# Nanobody variants against a bacterial orphan protein

Target, an orphan protein from bacteria: MSKMKKWASALIAAALLSTGASANTQDYKLVTVAGYLNFYLLNLNACEDFHPSVRSAAYEAEKSLYPLLDKLYNKMGGVDGENQKMVAEIVMKRRNMLNSQIADGDFTIEHCQAIVKILSEDGLDKTLLSALN

Starting nanobody, numbered sequentially along the chain: QVQLQESGGGLVQAGGSLRLSCTTSGFTSNIYFLSWFRQAPGEEREFVGAIFSVSGSTYYADSVKGRFTISRDNAKNTFYLQMNSLKTEDTAVYYCAALGFDLEGLRPEEYWGQGTQVTVSS

This is the structural model for those sequences.
């Protein structure tokens, strides 16, 4: 069953919970978190497809993202066309860059090992992720 | 290395106009968009607007829509914030920022300028 299609294609909506002028700043923070999490998600899915020797480790790292993606999806569950467009542009640019890296032979096993290390050992940026609280 | 420098701040009367500049260097193809933020004394930094590096699409906070316009001049490595119909509540330090990816560190990164003061008098 392809879990990539569930997360990669479903990250569409931004929830606007307006409390005044700071609502646009909070939405911008969620957009940046979406870009942040989707960077790792897209790379890990490609690692699973193109580097079988790290597939298990990449999948475990991917699973560590699921609770954060659930929180993000819930907070972005409303309708906001501008925030949706910003997220879509970020995801599209990363996907295009990733496709080019693969085509050029620049998507290496070392790249995948480094991403796994970030998610399993070093940790994600807690300041950016605080927008999910 | 990406570096950002704001200029063009100053004192202006309410109803007036001012154009801020953000000069950029070290840009790579990995920058998604450039943004303007502002911070009034005692307040948190707030989003003003952004321009996407490739598409040129622009996005604005509700409080500035219709009054502020973001543009860029690629030949000068500069992007602008044109501020019209200024109000006293627009008084703040204005920052430019860039969001992208560091392909060496394999992480999203934000880059920030040092800020430029805008003061709108009544």
């Amino acid at each position: 069953m392809s879990k990539m299609k569930k997360w990669a294609s479903a990250l569409i909506a931004a929830a606007l919970l307006s409390t005044g002028a700071s609502a646009n700043t909070q939405d911008y923070k969620l957009v940046t978190v979406a870009g942040y999490l989707n960077f790792y998600l897209l790379n890990l899915n490609a690692c699973e497809d193109f580097h079988p020797s790290v597939r298990s480790a990449a999948y475990e790292a991917e699973k560590s993202l699921y609770p954060l993606l659930d929180k993000l999806y819930n907070k972005m569950g409303g309708v906001d066309g501008e925030n949706q467009k910003m997220v879509a542009e970020i995801v599209m640019k990363r996907r295009n860059m990733l496709n080019s890296q693969i085509a050029d032979g620049d998507f290496t096993i070392e790249h995948c090992q480094a991403i796994v290390k970030i998610l399993s050992e070093d940790g994600l940026d807690k300041t950016l992720l605080s927008a999910l609280n | 290395q990406v570096q950002l420098q704001e200029s063009g701040g100053g004192l202006v009367q309410a109803g007036g106009s001012l154009r801020l500049s953000c000069t950029t260097s070290g840009f790579t193809s990995n920058i998604y968009f450039l943004s303007w933020f502002r911070q009034a004394p005692g307040e948190e930094r707030e989003f003003v607007g952004a321009i996407f590096s490739v598409s040129g699409s622009t996005y604005y906070a509700d409080s500035v829509k219709g009054r502020f316009t973001i543009s860029r001049d690629n030949a000068k490595n500069t992007f602008y914030l044109q501020m019209n119909s200024l109000k006293t509540e627009d008084t703040a330090v204005y920052y430019c920022a860039a969001l992208g990816f560091d392909l060496e560190g394999l992480r999203p990164e934000e880059y920030w300028g040092q800020g430029t003061q805008v003061t709108v008098s009544s």

All structures and effects of sequence changes described here are computed predictions rather than measurements.

## N30H + Y59T

With N30H + Y59T in place, the binder is predicted to bind worse than the starting sequence, which remains the working design. In CDR2, Y59 lies against target E82, K85 and M86 and hydrogen-bonds to E89, whereas the shorter threonine reaches only M86. Binder position 30 has little contact either way, so losing the tyrosine is the likelier cause.

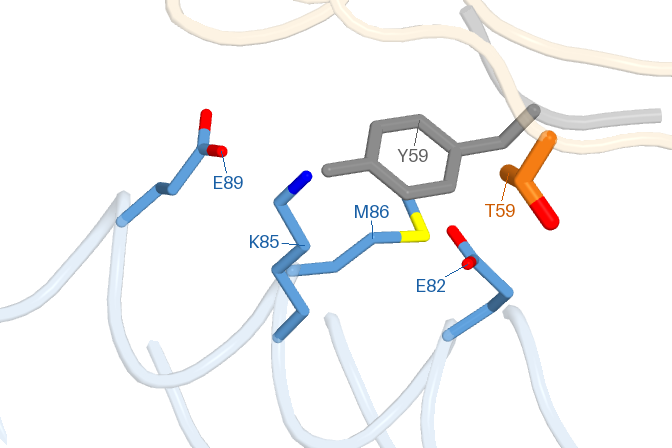
Y59T beside target E82, K85, M86 and E89, with the old side chain gray, the new one orange and target residues blue. Only one of the repeated predictions is pictured each time, with dashes for its possible hydrogen bonds; only those that persist from model to model count as bonds in the text.

## S53R + S57N

Predicted affinity falls sharply following S53R + S57N. Binder S53 grazes target K93 and S57 hydrogen-bonds to target E89, but the candidate cannot be placed reliably on the target. Arginine may crowd and repel the lysine, though no dependable contacts support that inference.

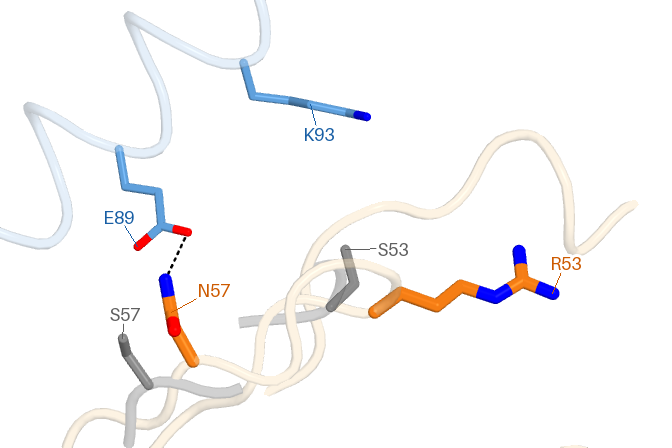
S53R and S57N with target E89 and K93.

## Y32D + F101W

Applied to the working design, Y32D + F101W favors predicted binding, and both swaps are kept. In CDR1, Y32 rests on target I90 and K93; aspartate instead forms salt bridges with K93 and R94 and a hydrogen bond to Y36. In CDR3, the larger tryptophan extends the contact from target F39 to Y36, Y40 and R94. Charge pairing and broader aromatic packing may both help, but their contributions cannot be separated.

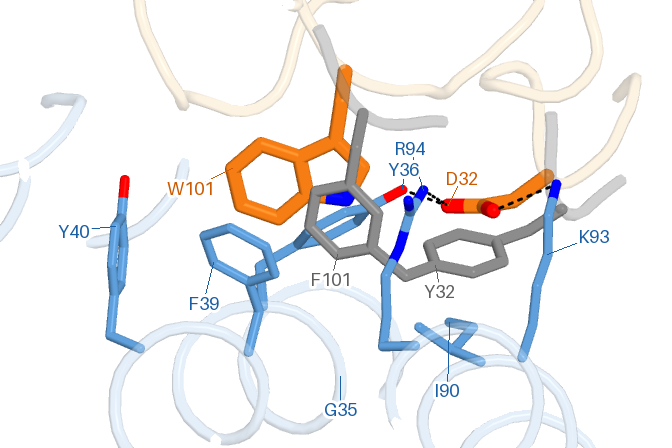
Y32D and F101W among target Y36, F39, Y40, I90, K93 and R94.

## S57P + L106I

S57P + L106I yields a binder expected to grip less firmly than the working design. Proline touches target M86 but lacks the hydroxyl that bonded to E89. The pose shifts, and binder S55 also loses its bond to E89. Isoleucine keeps the backbone bond to target Y40 while moving from H111 to I118. Either swap could be responsible.

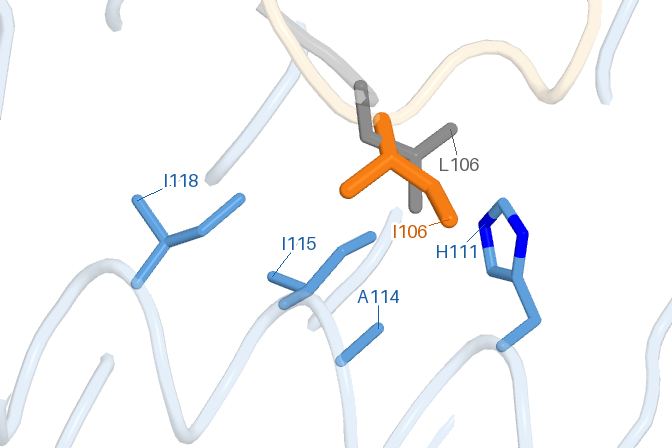
L106I near target H111, A114, I115 and I118.

## D32E + W101M

With D32E + W101M, the binder is predicted to bind about as well, so the working design stands. Glutamate retains the salt bridge to target R94, but loses the bridge to K93 and the bond to Y36. Methionine contacts only target F39, while binder L106 gains target A114. Another acidic and hydrophobic pair apparently serves here.

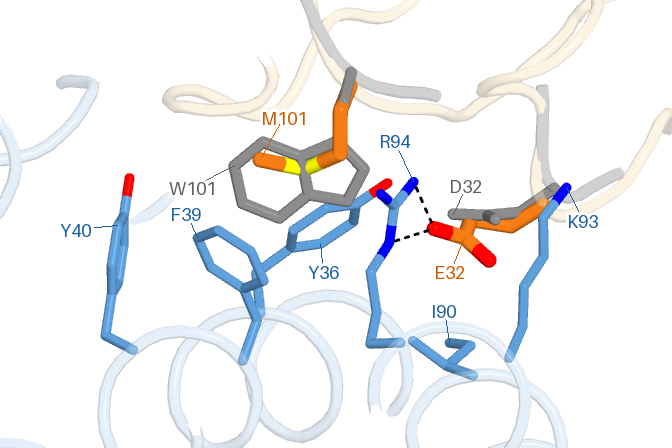
D32E and W101M with target Y36, F39, Y40, K93 and R94.

## D32S + L106W

Modelled affinity drops steeply after D32S + L106W. Serine gives up aspartate's bonds to target Y36, K93 and R94. The new tryptophan meets target H111 and A114 but loses the backbone bond to Y40, a residue that binder W101 also stops touching. The cost may arise in either loop or both.

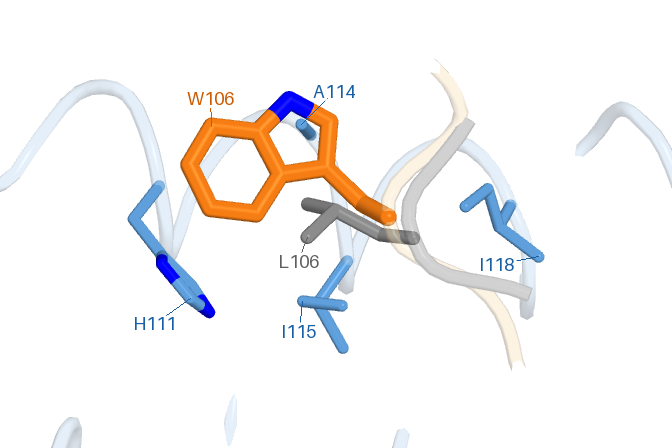
L106W beside target H111, A114, I115 and I118.

## N30V

N30V is essentially neutral for predicted binding and is not retained. The backbone bond to target R94 gives way to glancing contact with K93 and M97, and CDR3 loses packing against target Y40 and H111. These contacts seem dispensable in this setting.

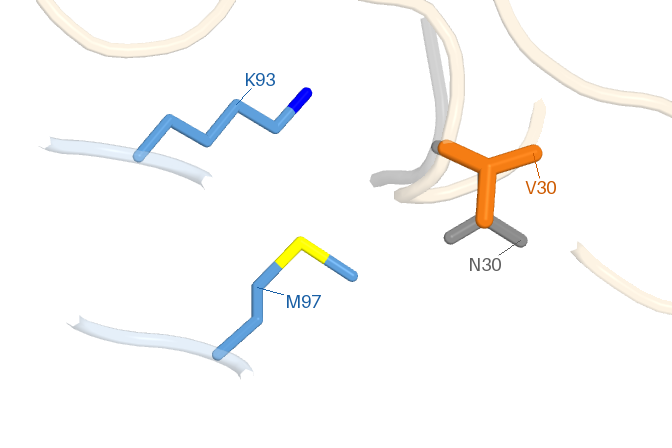
N30V near target K93 and M97.

## F33V

F33V yields a binder predicted to hold the target more firmly, and it joins the working design. Phenylalanine sits against target Y28 and I90, whereas valine only brushes Y28, and binder S35 loses its hydrogen bond to that tyrosine. The contacts do not explain the gain, although relief of crowding is possible.

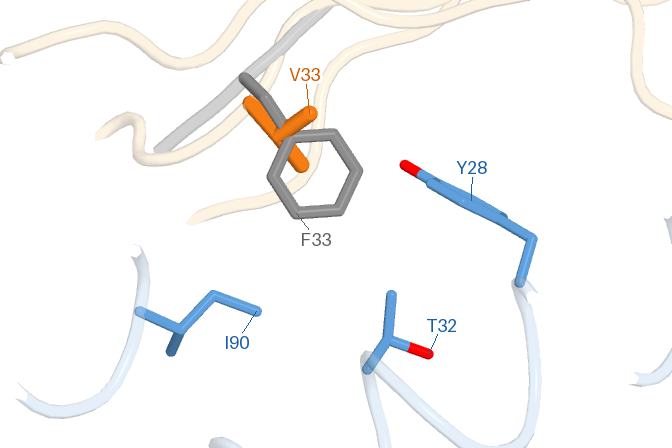
F33V with target Y28, T32 and I90.

## N30D + L106P

Carrying N30D + L106P, the binder is expected to bind far worse. Leucine's packing on target H111, A114 and I115 and its backbone bond to Y40 disappear; in a shifted pose, proline lies against Y36, F39 and Y40, its backbone bonded to R94. Binder position 30 loses its own bond to R94, and S29 and I31 release target K93. Proline may reshape CDR3 at a cost that new contacts elsewhere cannot repay, though N30D could contribute.

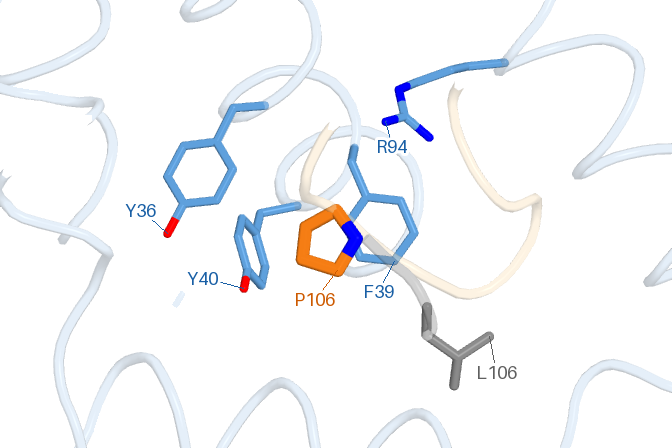
L106P with target Y36, F39, Y40 and R94, the old binder overlaid on the new pose.

## S57Y + G105R

Computed affinity rises following S57Y + G105R, and both swaps carry forward. Tyrosine trades serine's hydrogen bond to target E89 for packing across K85, M86 and E89, a helical surface that plausibly suits a broad ring. Arginine, like the glycine before it, only skims target I118. Elsewhere, binder A50, Y59 and R107 gain contacts with target Y28, N24 and D125, respectively, so either swap may also act indirectly.

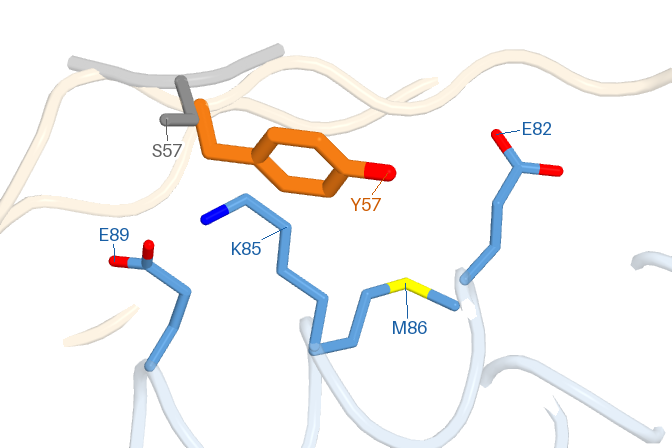
S57Y beside target E82, K85, M86 and E89.

## D32A + V54Y

Applied to the working design, D32A + V54Y leaves predicted binding about level and is not kept. Alanine touches target K93 but forfeits aspartate's salt bridges and hydrogen bond, and neighboring CDR1 backbone bonds also go. Tyrosine adds target E89 to valine's contacts with M92 and K93, while binder W101 and L103 gain packing. Added packing may offset the polar losses, or the charge may matter less than it appears.

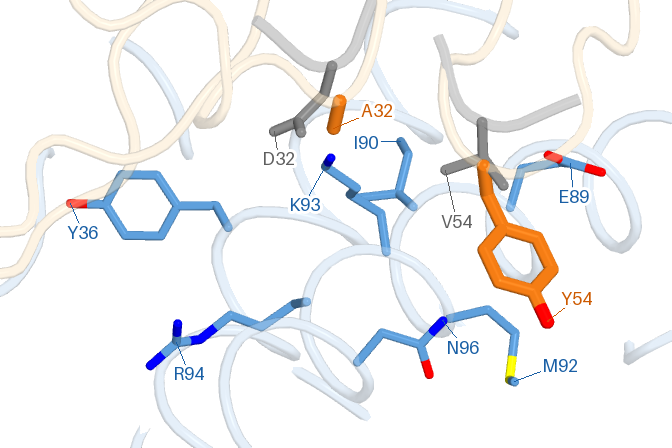
D32A and V54Y among target Y36, E89, M92, K93 and R94.

## L103P

L103P gives a candidate expected to grip about as firmly, and leucine stays. Contact with target M97 disappears, as does the backbone bond from binder N30 to target R94, suggesting that neither contributes much.

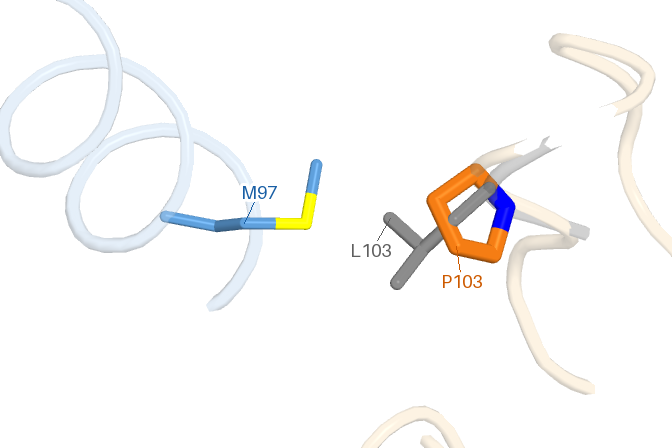
L103P near target M97.

## L99Q

With L99Q in place, predicted binding is much the same, and the working design is unchanged. Glutamine lies against target T32 and Y36 as leucine does, and binder G100 gains a backbone bond to Y36. The site apparently accepts a polar side chain of similar size.

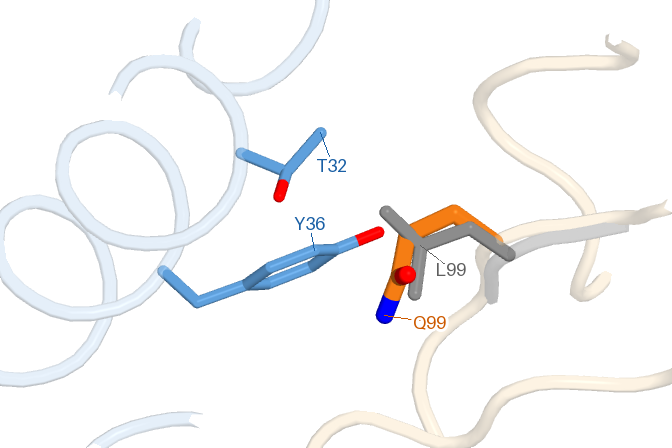
L99Q with target T32 and Y36.

## D32W + R107I

Predicted affinity decreases after D32W + R107I. Tryptophan replaces aspartate's polar bonds with packing on target G35, Y36, I90 and K93. Binder R107 lies on target I118, pairs with D125 and bonds to the G123 backbone, whereas isoleucine merely grazes F39 and Y40. Since alanine is tolerated at binder position 32, the lost arginine or tryptophan's bulk seems a likelier cause than the lost acid.

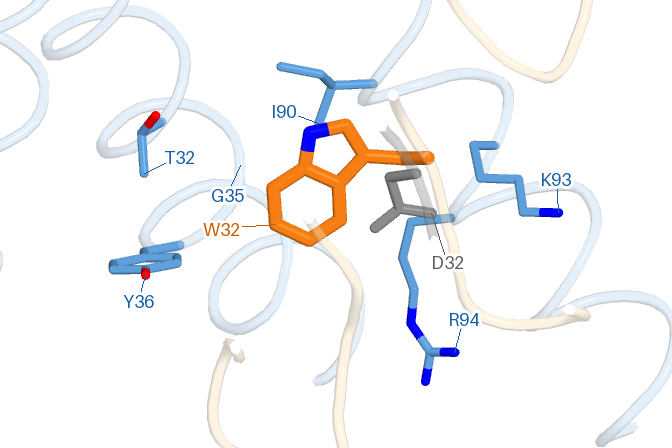
D32W among target G35, Y36, I90, K93 and R94.

## Y57W

Y57W makes little difference to modelled binding and is not adopted. Tryptophan covers target K85, M86 and E89 as tyrosine does, which suggests that a flat aromatic surface matters more than the particular ring.

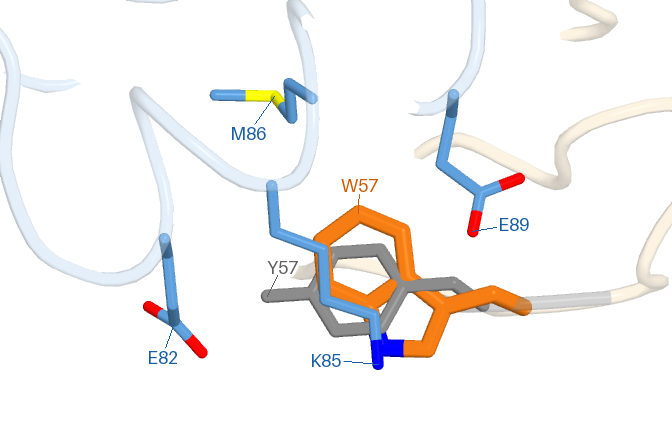
Y57W beside target E82, K85, M86 and E89.

## F52M + Y57R

F52M + Y57R produces a binder with a far weaker predicted grip. Methionine keeps target M86 and E89 but loses I90, and arginine exchanges the tyrosine's packing for a salt bridge to E89. Binder A50 and L106 also lose packing. Removing both CDR2 rings probably costs more than the charge pair returns.

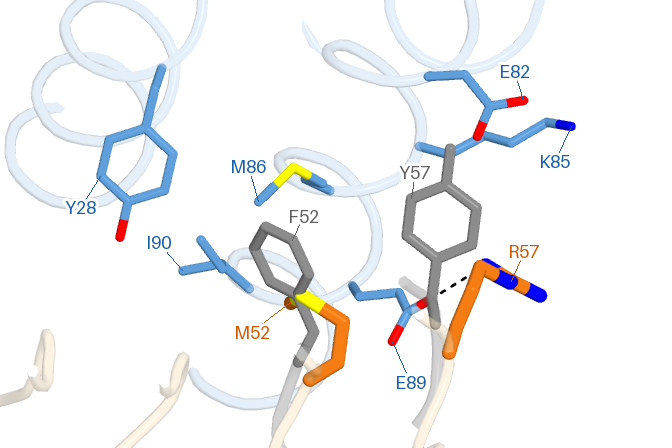
F52M and Y57R with target K85, M86, E89 and I90.

## V54Y + P108F

With V54Y + P108F, the binder is predicted to bind much worse. Tyrosine now contacts target E89 in place of M92 and K93. Phenylalanine adds target D125 and T127 to proline's contacts with Y36 and L128, but binder V33, F47 and Y57 each lose an interaction. Because V54Y is tolerated alongside D32A, suspicion falls on replacing the compact, rigid proline.

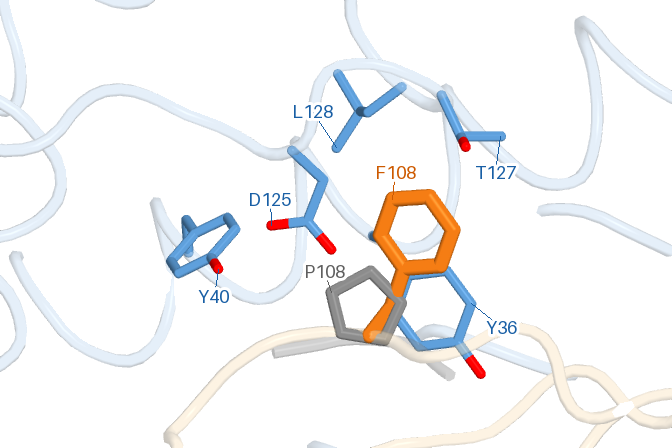
P108F among target Y36, D125, T127 and L128.

## I31V

Computed affinity is roughly maintained following I31V, and isoleucine stays. Both residues bond to target K93 through the backbone, which plausibly makes the shorter side chain unimportant.

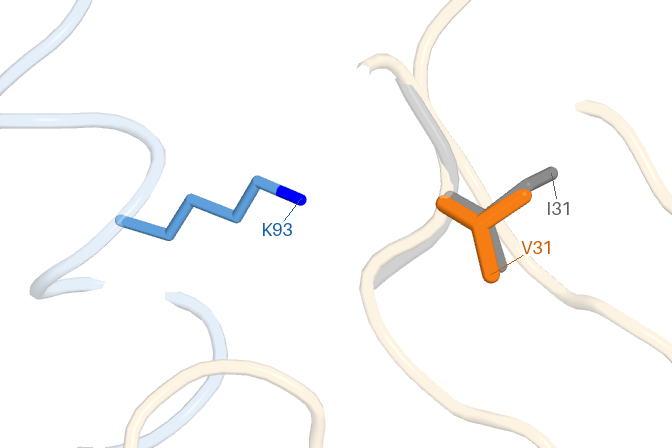
I31V beside target K93.

## The resulting design and the target's preferences

The best design overall carries Y32D + F33V + S57Y + F101W + G105R. It is predicted to bind far better than the start, through a confidently modelled interface.

Final sequence: QVQLQESGGGLVQAGGSLRLSCTTSGFTSNIDVLSWFRQAPGEEREFVGAIFSVSGYTYYADSVKGRFTISRDNAKNTFYLQMNSLKTEDTAVYYCAALGWDLERLRPEEYWGQGTQVTVSS

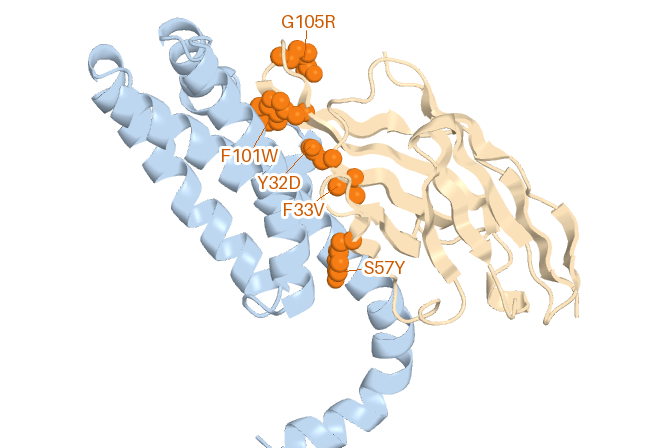
The final complex, with the target pale blue, the binder pale orange and side chains that differ from the start as orange spheres.

The predictions favor aromatic residues at binder positions 52, 57 and 59, covering the target helix from E82 to I90, with either tyrosine or tryptophan at 57. In CDR1 they prefer valine to phenylalanine at 33. Aspartate at 32, facing target K93 and R94, is favored together with tryptophan at 101 against target Y36, F39 and Y40, although neither is indispensable. In CDR3 they support keeping L106 near target H111 and I115, a positive R107 opposite target D125, and a compact P108 against target Y36 and L128. Binder R105 has no separately established benefit, and positions 30, 31, 99 and 103 each tolerate the single swap tried.

The predictions disfavor stripping the CDR2 rings, replacing L106 or R107, enlarging P108, and introducing proline at 57 or arginine at 53. Each of these cautions rests on paired swaps, so the blame assigned to any one position remains an inference.